The starting design is a nanobody (VHH) modelled against the FAD assembly factor SdhE, where it lies across several helical segments and the loops beside them.

Target sequence: MDRDTRLKRLRFRAWHRGTKEADLLVGGYFDQLAAGWSDAEIDWFETLLEEQDVDIMAWALGSQPVPPQWQGPMMDRLRQLDYIPVEK

Starting binder sequence: QGQLVESGGGLVQPGGSLRLSCADAGDTSNILLAAWYRQAPGKERELVARIVDDGDTNYADFVKGRFTISRDNAKSTLYLQMNSLKPEDTAMYYCARLKFVKRRDKLYMYWGQGTRVTVSA

Predicted structure:
Amino acid sequence: MDRDTRLKRLRFRAWHRGTKEADLLVGGYFDQLAAGWSDAEIDWFETLLEEQDVDIMAWALGSQPVPPQWQGPMMDRLRQLDYIPVEK
Amino acid sequence: QGQLVESGGGLVQPGGSLRLSCADAGDTSNILLAAWYRQAPGKERELVARIVDDGDTNYADFVKGRFTISRDNAKSTLYLQMNSLKPEDTAMYYCARLKFVKRRDKLYMYWGQGTRVTVSA
């Protein structure tokens, strides 16, 4: 599967989580950052999407500690929330 | 016309304390978290502390127990108690809210104008 096709499938998965908040956080993260990802970063994100949305959101927002296997620069960016647009 | 107004910044000596406040005059429904960020001259804005809707708190590693985030929901006010201040803490401090806006089906960050903290001898 070529990179563009893989990313389109990941984008669909990122935006179809099951709650609006999870869609917007996970999907927004993907839309802002994924164009610059290496293959390893794409693999990290694809694997993260197998976790439960309640856990992903809790890690991202900070209501639960991040498990060691998910710690790292990719999770740090998710937790910074700097990809969320400013309302004008 | 920001909905968030920070106060409490100023000049303080190393080892000193300041308490920052952020008054929120706007609609407070659907807020997922509230946070303090800071930006030193020439640096990227960075998260300092957050308090999640459920009351759980997180701190950046550089805080190392020196700062405490809290909120008073009755006054719609967010606080940052800063103790044991260091010159490295010199920055503009911003409060922020992450809000889900149902009408637009979108997440937004709302930012205050900032309050300056200067730590120098």
């Amino acid at each position: 599967m070529d990179r563009d096709t893989r990313l389109k499938r990941l984008r669909f998965r990122a935006w179809h989580r099951g709650t609006k908040e999870a869609d917007l956080l996970v999907g927004g993260y993907f839309d802002q950052l994924a164009a610059g990802w290496s293959d390893a970063e794409i693999d990290w994100f694809e694997t993260l999407l197998e976790e439960q949305d309640v856990d992903i959101m809790a890690w991202a927002l900070g209501s639960q500690p991040v498990p060691p296997q998910w710690q790292g620069p990719m999770m740090d960016r998710l937790r910074q929330l700097d990809y969320i647009p400013v309302e004008k | 016309q920001g909905q968030l107004v920070e106060s409490g910044g100023g000049l303080v000596q190393p080892g000193g304390s300041l308490r920052l406040s952020c008054a929120d005059a706007g609609d407070t429904s659907n807020i997922l978290l509230a946070a303090w960020y800071r930006q030193a001259p020439g640096k990227e804005r960075e998260l300092v502390a957050r308090i999640v809707d459920d009351g759980d708190t997180n701190y950046a590693d550089f805080v190392k127990g020196r700062f405490t985030i809290s909120r008073d929901n009755a006054k719609s006010t967010l606080y940052l108690q800063m103790n044991s201040l260091k010159p490295e803490d010199t920055a503009m401090y911003y409060c922020a809210r992450l809000k889900f806006v149902k009408r637009r089906d979108k997440l937004y960050m709302y930012w205050g104008q900032g309050t300056r903290v200067t730590v120098s001898a």

All structures and binding outcomes here come from computation, not from measurement. Numbering runs sequentially along each chain, without an antibody scheme, and residues belong to the binder unless marked as the target's.

In CDR2, R50 hydrogen bonds to the backbone of target A60, L61 and R79, while V52, D56 and N58 line the target's G62–S63 loop. L33 of CDR1 rests against target L61 and L81. In CDR3, F100 and L107 cover the helix around target L24, and Y108 through Y110 follow the target's tail from I84 to E87. Framework residues Y37 and W111 also reach the target.

## Variant 1: N58E

Given N58E in CDR2, predicted binding rises sharply. N58 hydrogen bonds to target R79 and the backbone of target G62; E58 trades these for a salt bridge with target R79. Pairing that arginine with a full negative charge probably explains the gain. Elsewhere, M109 adds a backbone hydrogen bond to target E87, and Y110 loses its hydrogen bond to that residue. This variant becomes the incumbent, the best design so far and the base for further mutations.

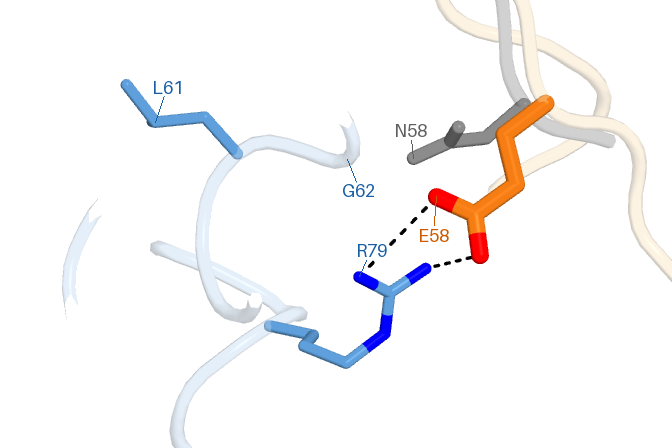
N58E beside target L61, G62 and R79, with the old side chain in gray, the new one in orange and target residues in blue. Dashes in these pictures mark polar contacts in a single prediction; a bond that most other predictions lack is treated as absent in the text.

## Variant 2: V52L

For V52L, the direction of predicted binding is steeply downward. V52 in CDR2 fits against target L61, G62 and S63, whereas the leucine variant cannot be placed reliably on the target. A longer side chain may not fit so close to this loop. The incumbent stands.

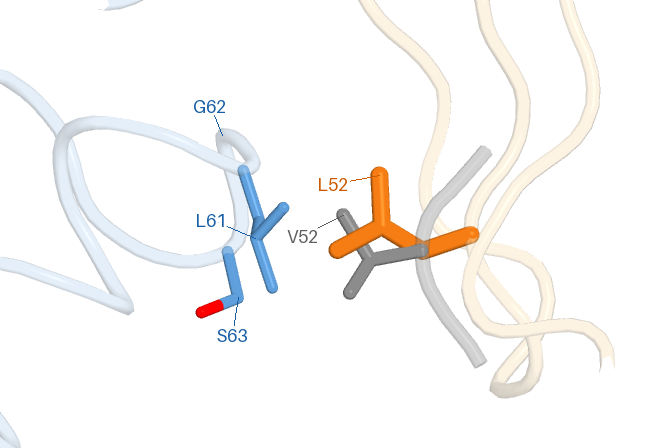
V52L with target L61, G62 and S63.

## Variant 3: E58D

The E58D variant shows essentially unchanged binding in the prediction. The shorter aspartate keeps the salt bridge to target R79 and also contacts target G62, suggesting that charge matters more than reach here. E58 stays.

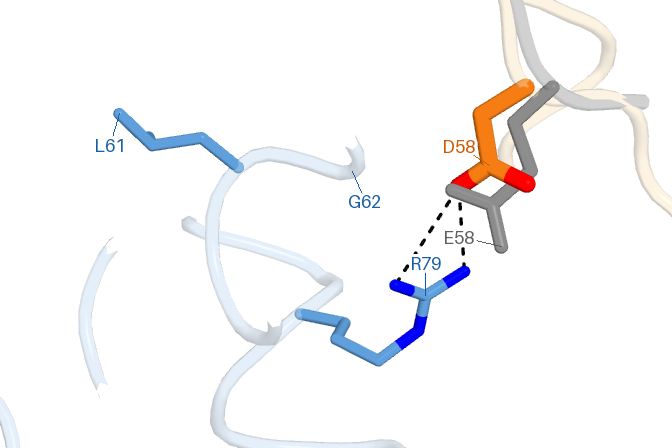
E58D near target L61, G62 and R79.

## Variant 4: D56S

With D56S applied in CDR2, binding is expected to be greatly enhanced. Both side chains lie against target S63, and D105 loses its salt bridge to target K20, so the contacts do not explain the gain. One possibility is that a small neutral group costs less to shield from water than a carboxylate with no positive partner. D56S joins the incumbent.

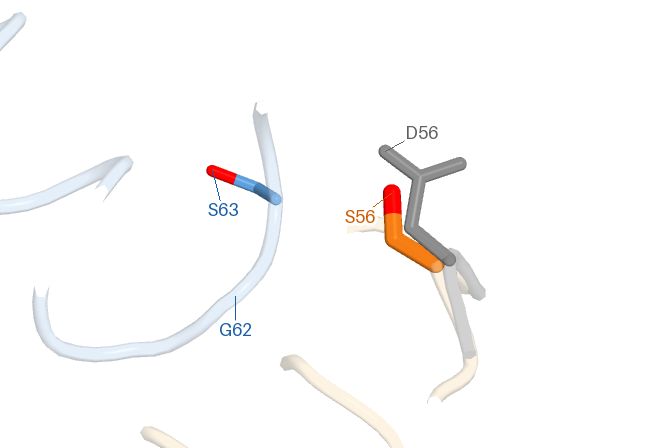
D56S beside target G62 and S63.

## Variant 5: S56A

The computed consequence of S56A is preserved binding. Where serine rests on target S63, alanine only grazes target G62 and S63, while D54 gains a hydrogen bond to the latter. The serine hydroxyl seems dispensable, though the new bond may be compensating. S56 is retained.

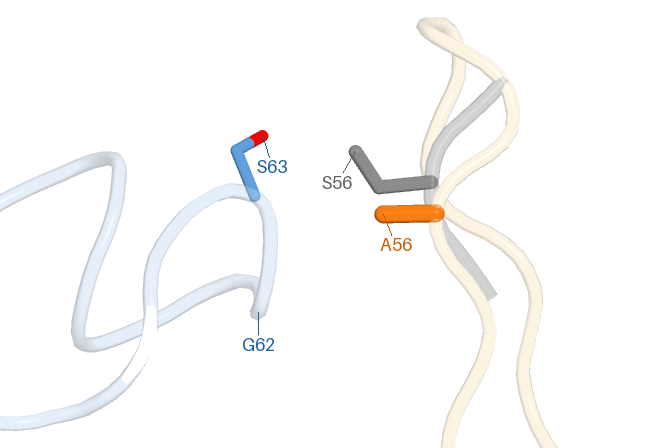
S56A with target G62 and S63.

## Variant 6: E58W and Y110R

The binder bearing E58W and Y110R is predicted to underperform the incumbent by a wide margin. W58 leans on target R79 but cannot form the salt bridge. In CDR3, R110 keeps the tyrosine's contact with target E87 and adds a salt bridge there. Among other shifts, L32 and V52 lose contact with target L61. Removing the acid at 58 is a plausible cause, but neither mutation is isolated, and neither is kept.

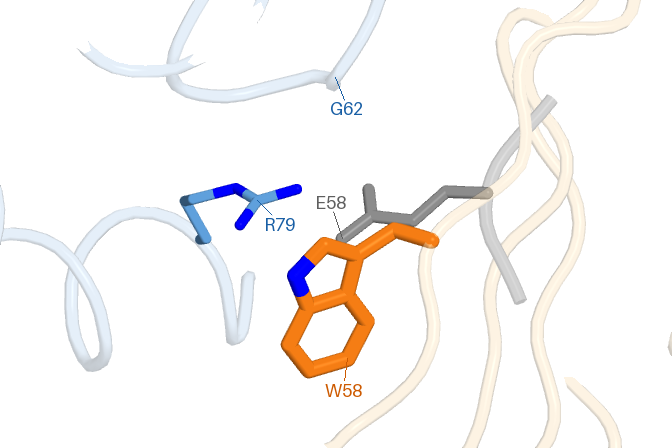
E58W near target G62 and R79.

## Variant 7: L32F and L98I

Given L32F and L98I, modelled binding drops heavily. In CDR1, L32 touches target E21 and L61, and phenylalanine also reaches target L25 and M57. In CDR3, I98 keeps the contact with target I84 and adds target L81. However, V52, F100 and L107 lose their contacts with target G62, E21 and L25, respectively. The new packing may come at the expense of the surrounding fit, with either mutation responsible. Both are set aside.

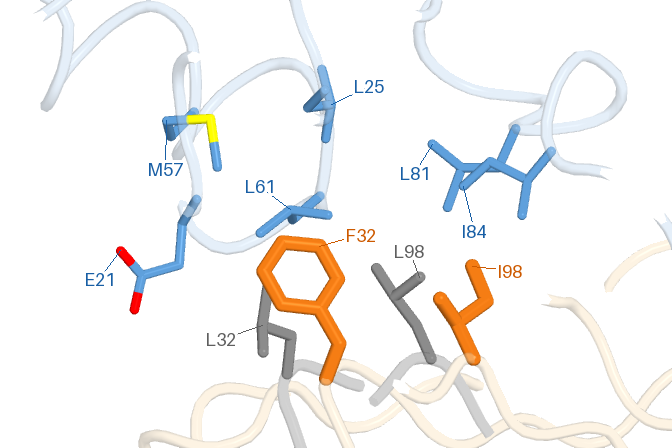
L32F and L98I among target E21, L25, M57, L61, L81 and I84.

## Variant 8: K106W

For K106W in CDR3, predicted binding points strongly downward. Lysine and tryptophan alike only brush target L24. L32 loses contact with target L61, while R50 gains packing there and M109 against target I84. These small shifts do not account for so large a loss. K106 stays.

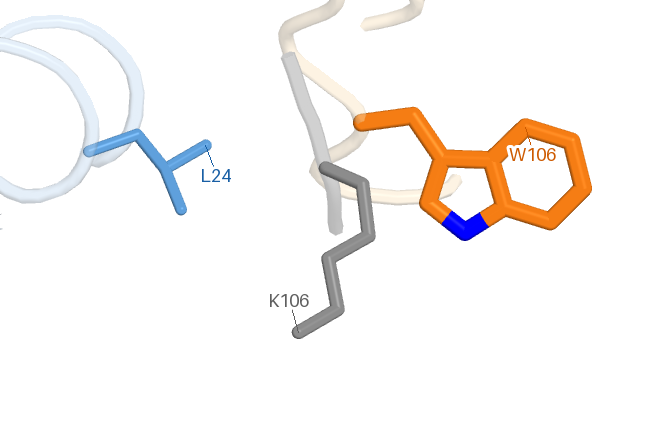
K106W beside target L24.

## Variant 9: V52T and F100Y

The variant with V52T and F100Y shows about the same computed binding as the incumbent. Threonine, close to valine in shape, still meets target L61, G62 and S63. Y100 covers target K20, E21 and L24 as phenylalanine does, and D105 regains its salt bridge to target K20. Both hydroxyls appear tolerated, although opposing effects could cancel. The pair is not carried forward.

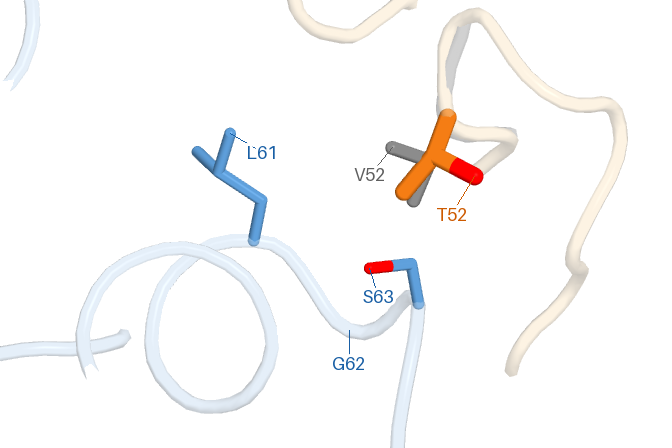
V52T against target L61, G62 and S63.

## Variant 10: V52T and Y108L

With V52T and Y108L applied, predicted binding is enhanced. T52 keeps valine's contacts with target L61, G62 and S63, and L108 in CDR3 keeps tyrosine's with target P85 and E87, so the contacts offer no clear reason. The level result of variant 9 hints that leucine contributes, but Y108L is not tested alone and the credit belongs to the pair. Both enter the incumbent.

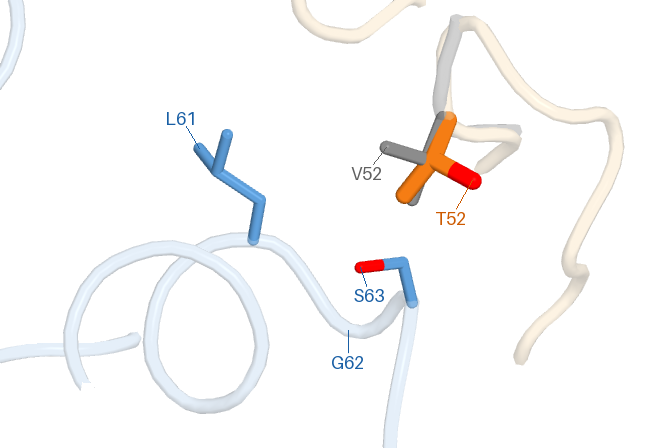
V52T alongside target L61, G62 and S63.

## Variant 11: D54E

The expected consequence of D54E in CDR2 is preserved binding. Either acid makes only glancing contact with target S63, so the extra length probably has little to act on at this edge of the interface. D54 remains.

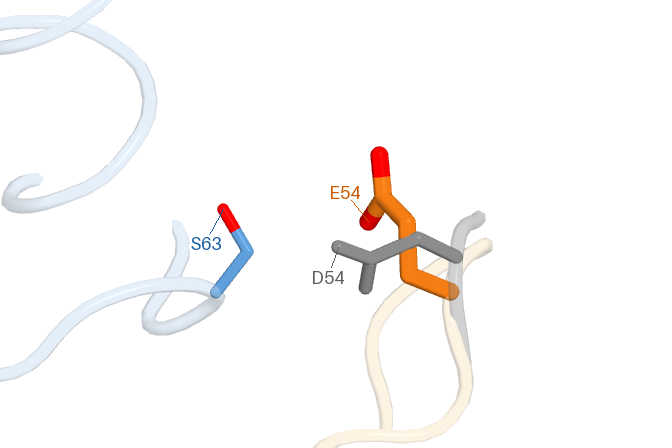
D54E near target S63.

## Variant 12: R50L

The binder bearing R50L falls far short of the incumbent in predicted binding. R50 hydrogen bonds to the backbone of target A60 and R79, despite lying near the latter's positive charge. With leucine, no dependable bound arrangement emerges. Its side chain cannot donate hydrogen bonds to backbone carbonyls, and those bonds apparently outweigh any repulsion between the arginines. R50 stays.

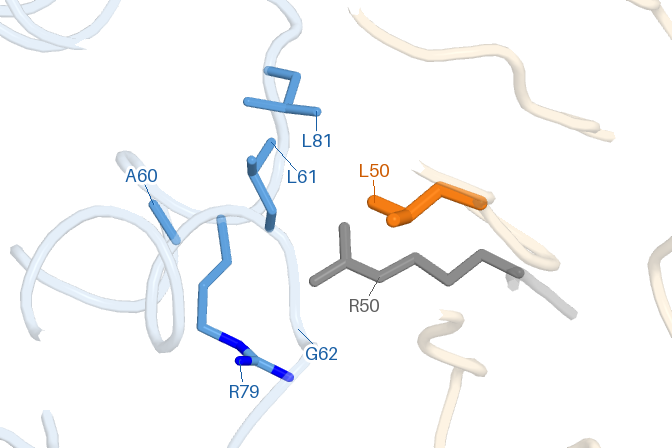
R50L among target A60, L61, G62, R79 and L81.

## Variant 13: R104H and L107Y

Given R104H and L107Y in CDR3, computed binding drops steeply. In the incumbent, R104 forms a salt bridge with target E87, and L107 sits on the hydrophobic patch of target L24, L25 and I84. The variant's position on the target is too uncertain to assign contacts. A mostly neutral histidine would weaken the charge pair, and tyrosine might crowd the patch, but the effects cannot be separated. Neither is kept.

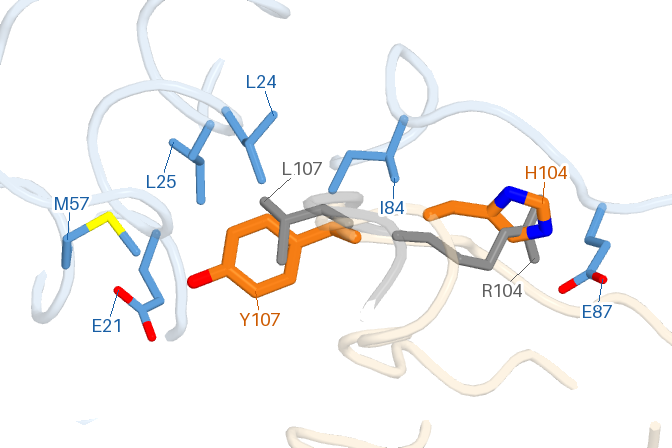
L107Y and R104H with target E21, L24, L25, M57, I84 and E87.

## Variant 14: L33F and E58N

For L33F with E58N, the predicted direction of binding is sharply downward. The incumbent's L33 only skims target L61 and L81, while E58 pairs with target R79; the variant has no trustworthy docked structure. E58N undoes the large gain of variant 1, so the missing charge probably contributes, leaving the effect of L33F unknown. The incumbent is unchanged.

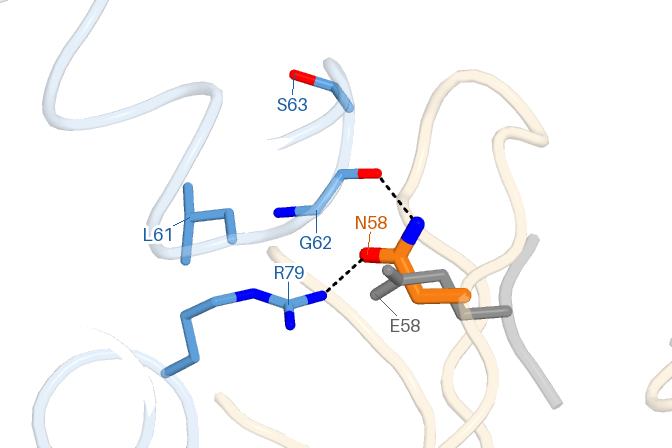
E58N near target L61, G62, S63 and R79.

## Variant 15: L32Y

The L32Y variant shows greatly reduced binding in the prediction. Tyrosine keeps leucine's contact with target L61 and adds packing and a hydrogen bond with target E21, but S56 no longer rests against target S63. As in variant 7, an aromatic ring at 32 gains local contacts while packing is lost elsewhere, which suggests that its bulk disturbs how the binder sits. L32 is retained.

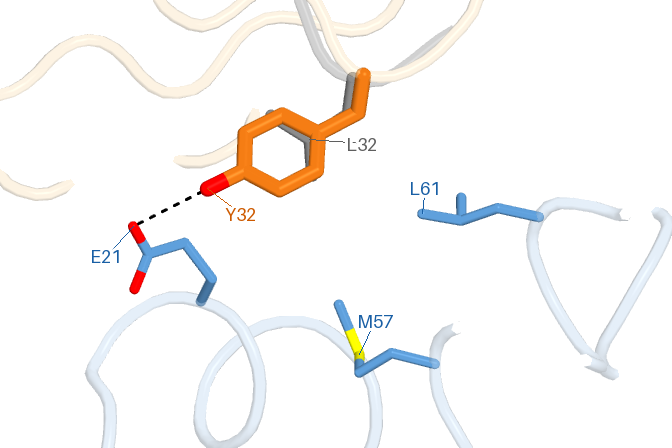
L32Y beside target E21, M57 and L61.

## Variant 16: N30G

With N30G applied in CDR1, binding is expected to be maintained. Neither residue makes a consistent contact with the target, which is probably why removing the side chain matters little. The incumbent keeps N30.

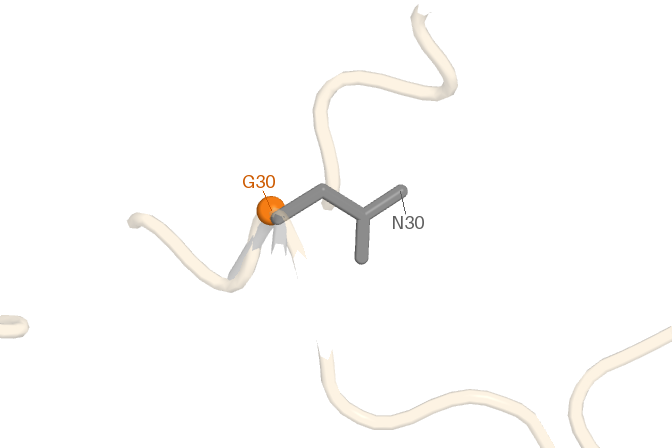
N30G, with no target residue close enough to be drawn.

## Variant 17: M109E

The modelled consequence of M109E in CDR3 is much weaker binding. Methionine lies against target L81 and V86, and glutamate against target I84 and V86. The backbone hydrogen bonds with target P85 and E87 persist, so the likely cost is placing a charge among hydrophobic side chains. M109 stays.

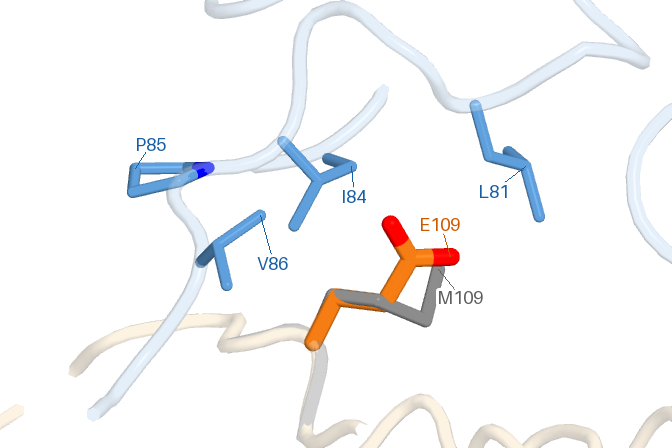
M109E among target L81, I84, P85 and V86.

## Variant 18: Y110H

The binder bearing Y110H is predicted to underperform the incumbent. Tyrosine rests against target E87, whereas the smaller histidine hardly reaches it, and R104 loses its salt bridge to the same residue. The larger ring may help hold that glutamate in place for pairing. Y110 is retained.

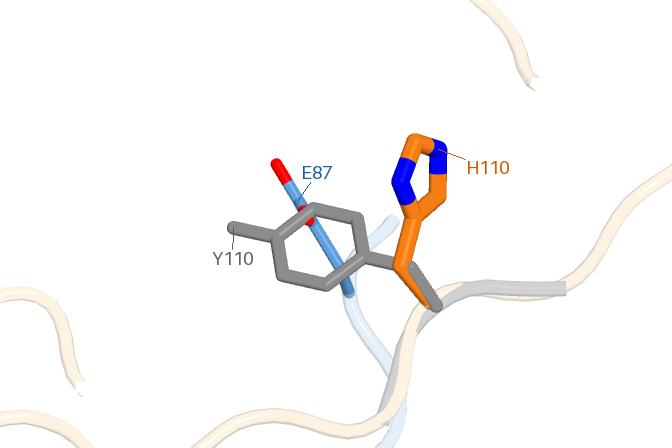
Y110H beside target E87.

## Variant 19: S56L and K106W

Given S56L and K106W, predicted binding drops a long way. The incumbent's S56 contacts target S63 and hydrogen bonds to its backbone, while K106 brushes target L24. The variant settles into no convincing placement. K106W alone already causes a large predicted loss in variant 8, so this result says little about leucine at 56. Neither mutation is adopted.

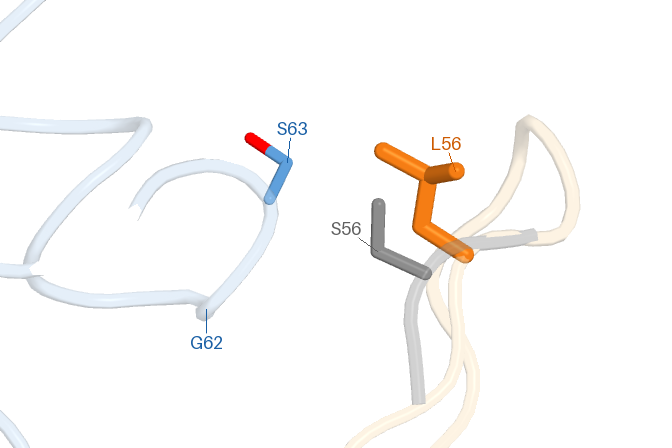
S56L near target G62 and S63.

## The best design and what the target favors

The best design overall is variant 10, which carries V52T, D56S, N58E and Y108L. It is predicted to bind far better than the start, and its interface is modelled with confidence.

Final binder sequence: QGQLVESGGGLVQPGGSLRLSCADAGDTSNILLAAWYRQAPGKERELVARITDDGSTEYADFVKGRFTISRDNAKSTLYLQMNSLKPEDTAMYYCARLKFVKRRDKLLMYWGQGTRVTVSA

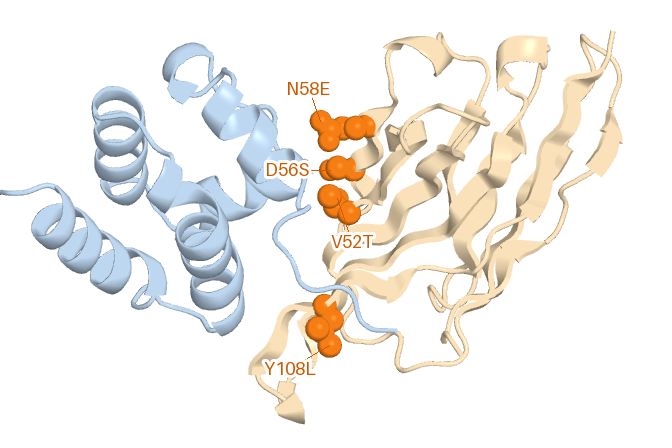
The whole final complex, with the target in pale blue, the binder in pale orange and the side chains that differ from the start as orange spheres.

In CDR2, the predictions favor arginine at 50 to hydrogen bond with the target backbone, and an acid at 58, either glutamate or aspartate, to pair with target R79. Against the target's L61–S63 stretch they favor compact side chains: valine or threonine at 52, and serine or alanine at 56.

In CDR3, the favored design keeps a hydrophobic face, with L98, F100, L107 and M109 covering target L24, L25, L81, I84 and V86, helped by framework W111. Of these, only M109 is tested alone. Its backbone pairs with the target's tail, where L108, Y110 and the positive R104 gather around target E87. Outside this core, N30G and D54E make little predicted difference.

The predictions argue against leucine at 50 or 52, aspartate at 56, loss of the acid at 58, aromatic bulk at 32, tryptophan at 106, glutamate at 109 and histidine at 110. They favor matching charge and size to each site over adding contacts with a larger side chain.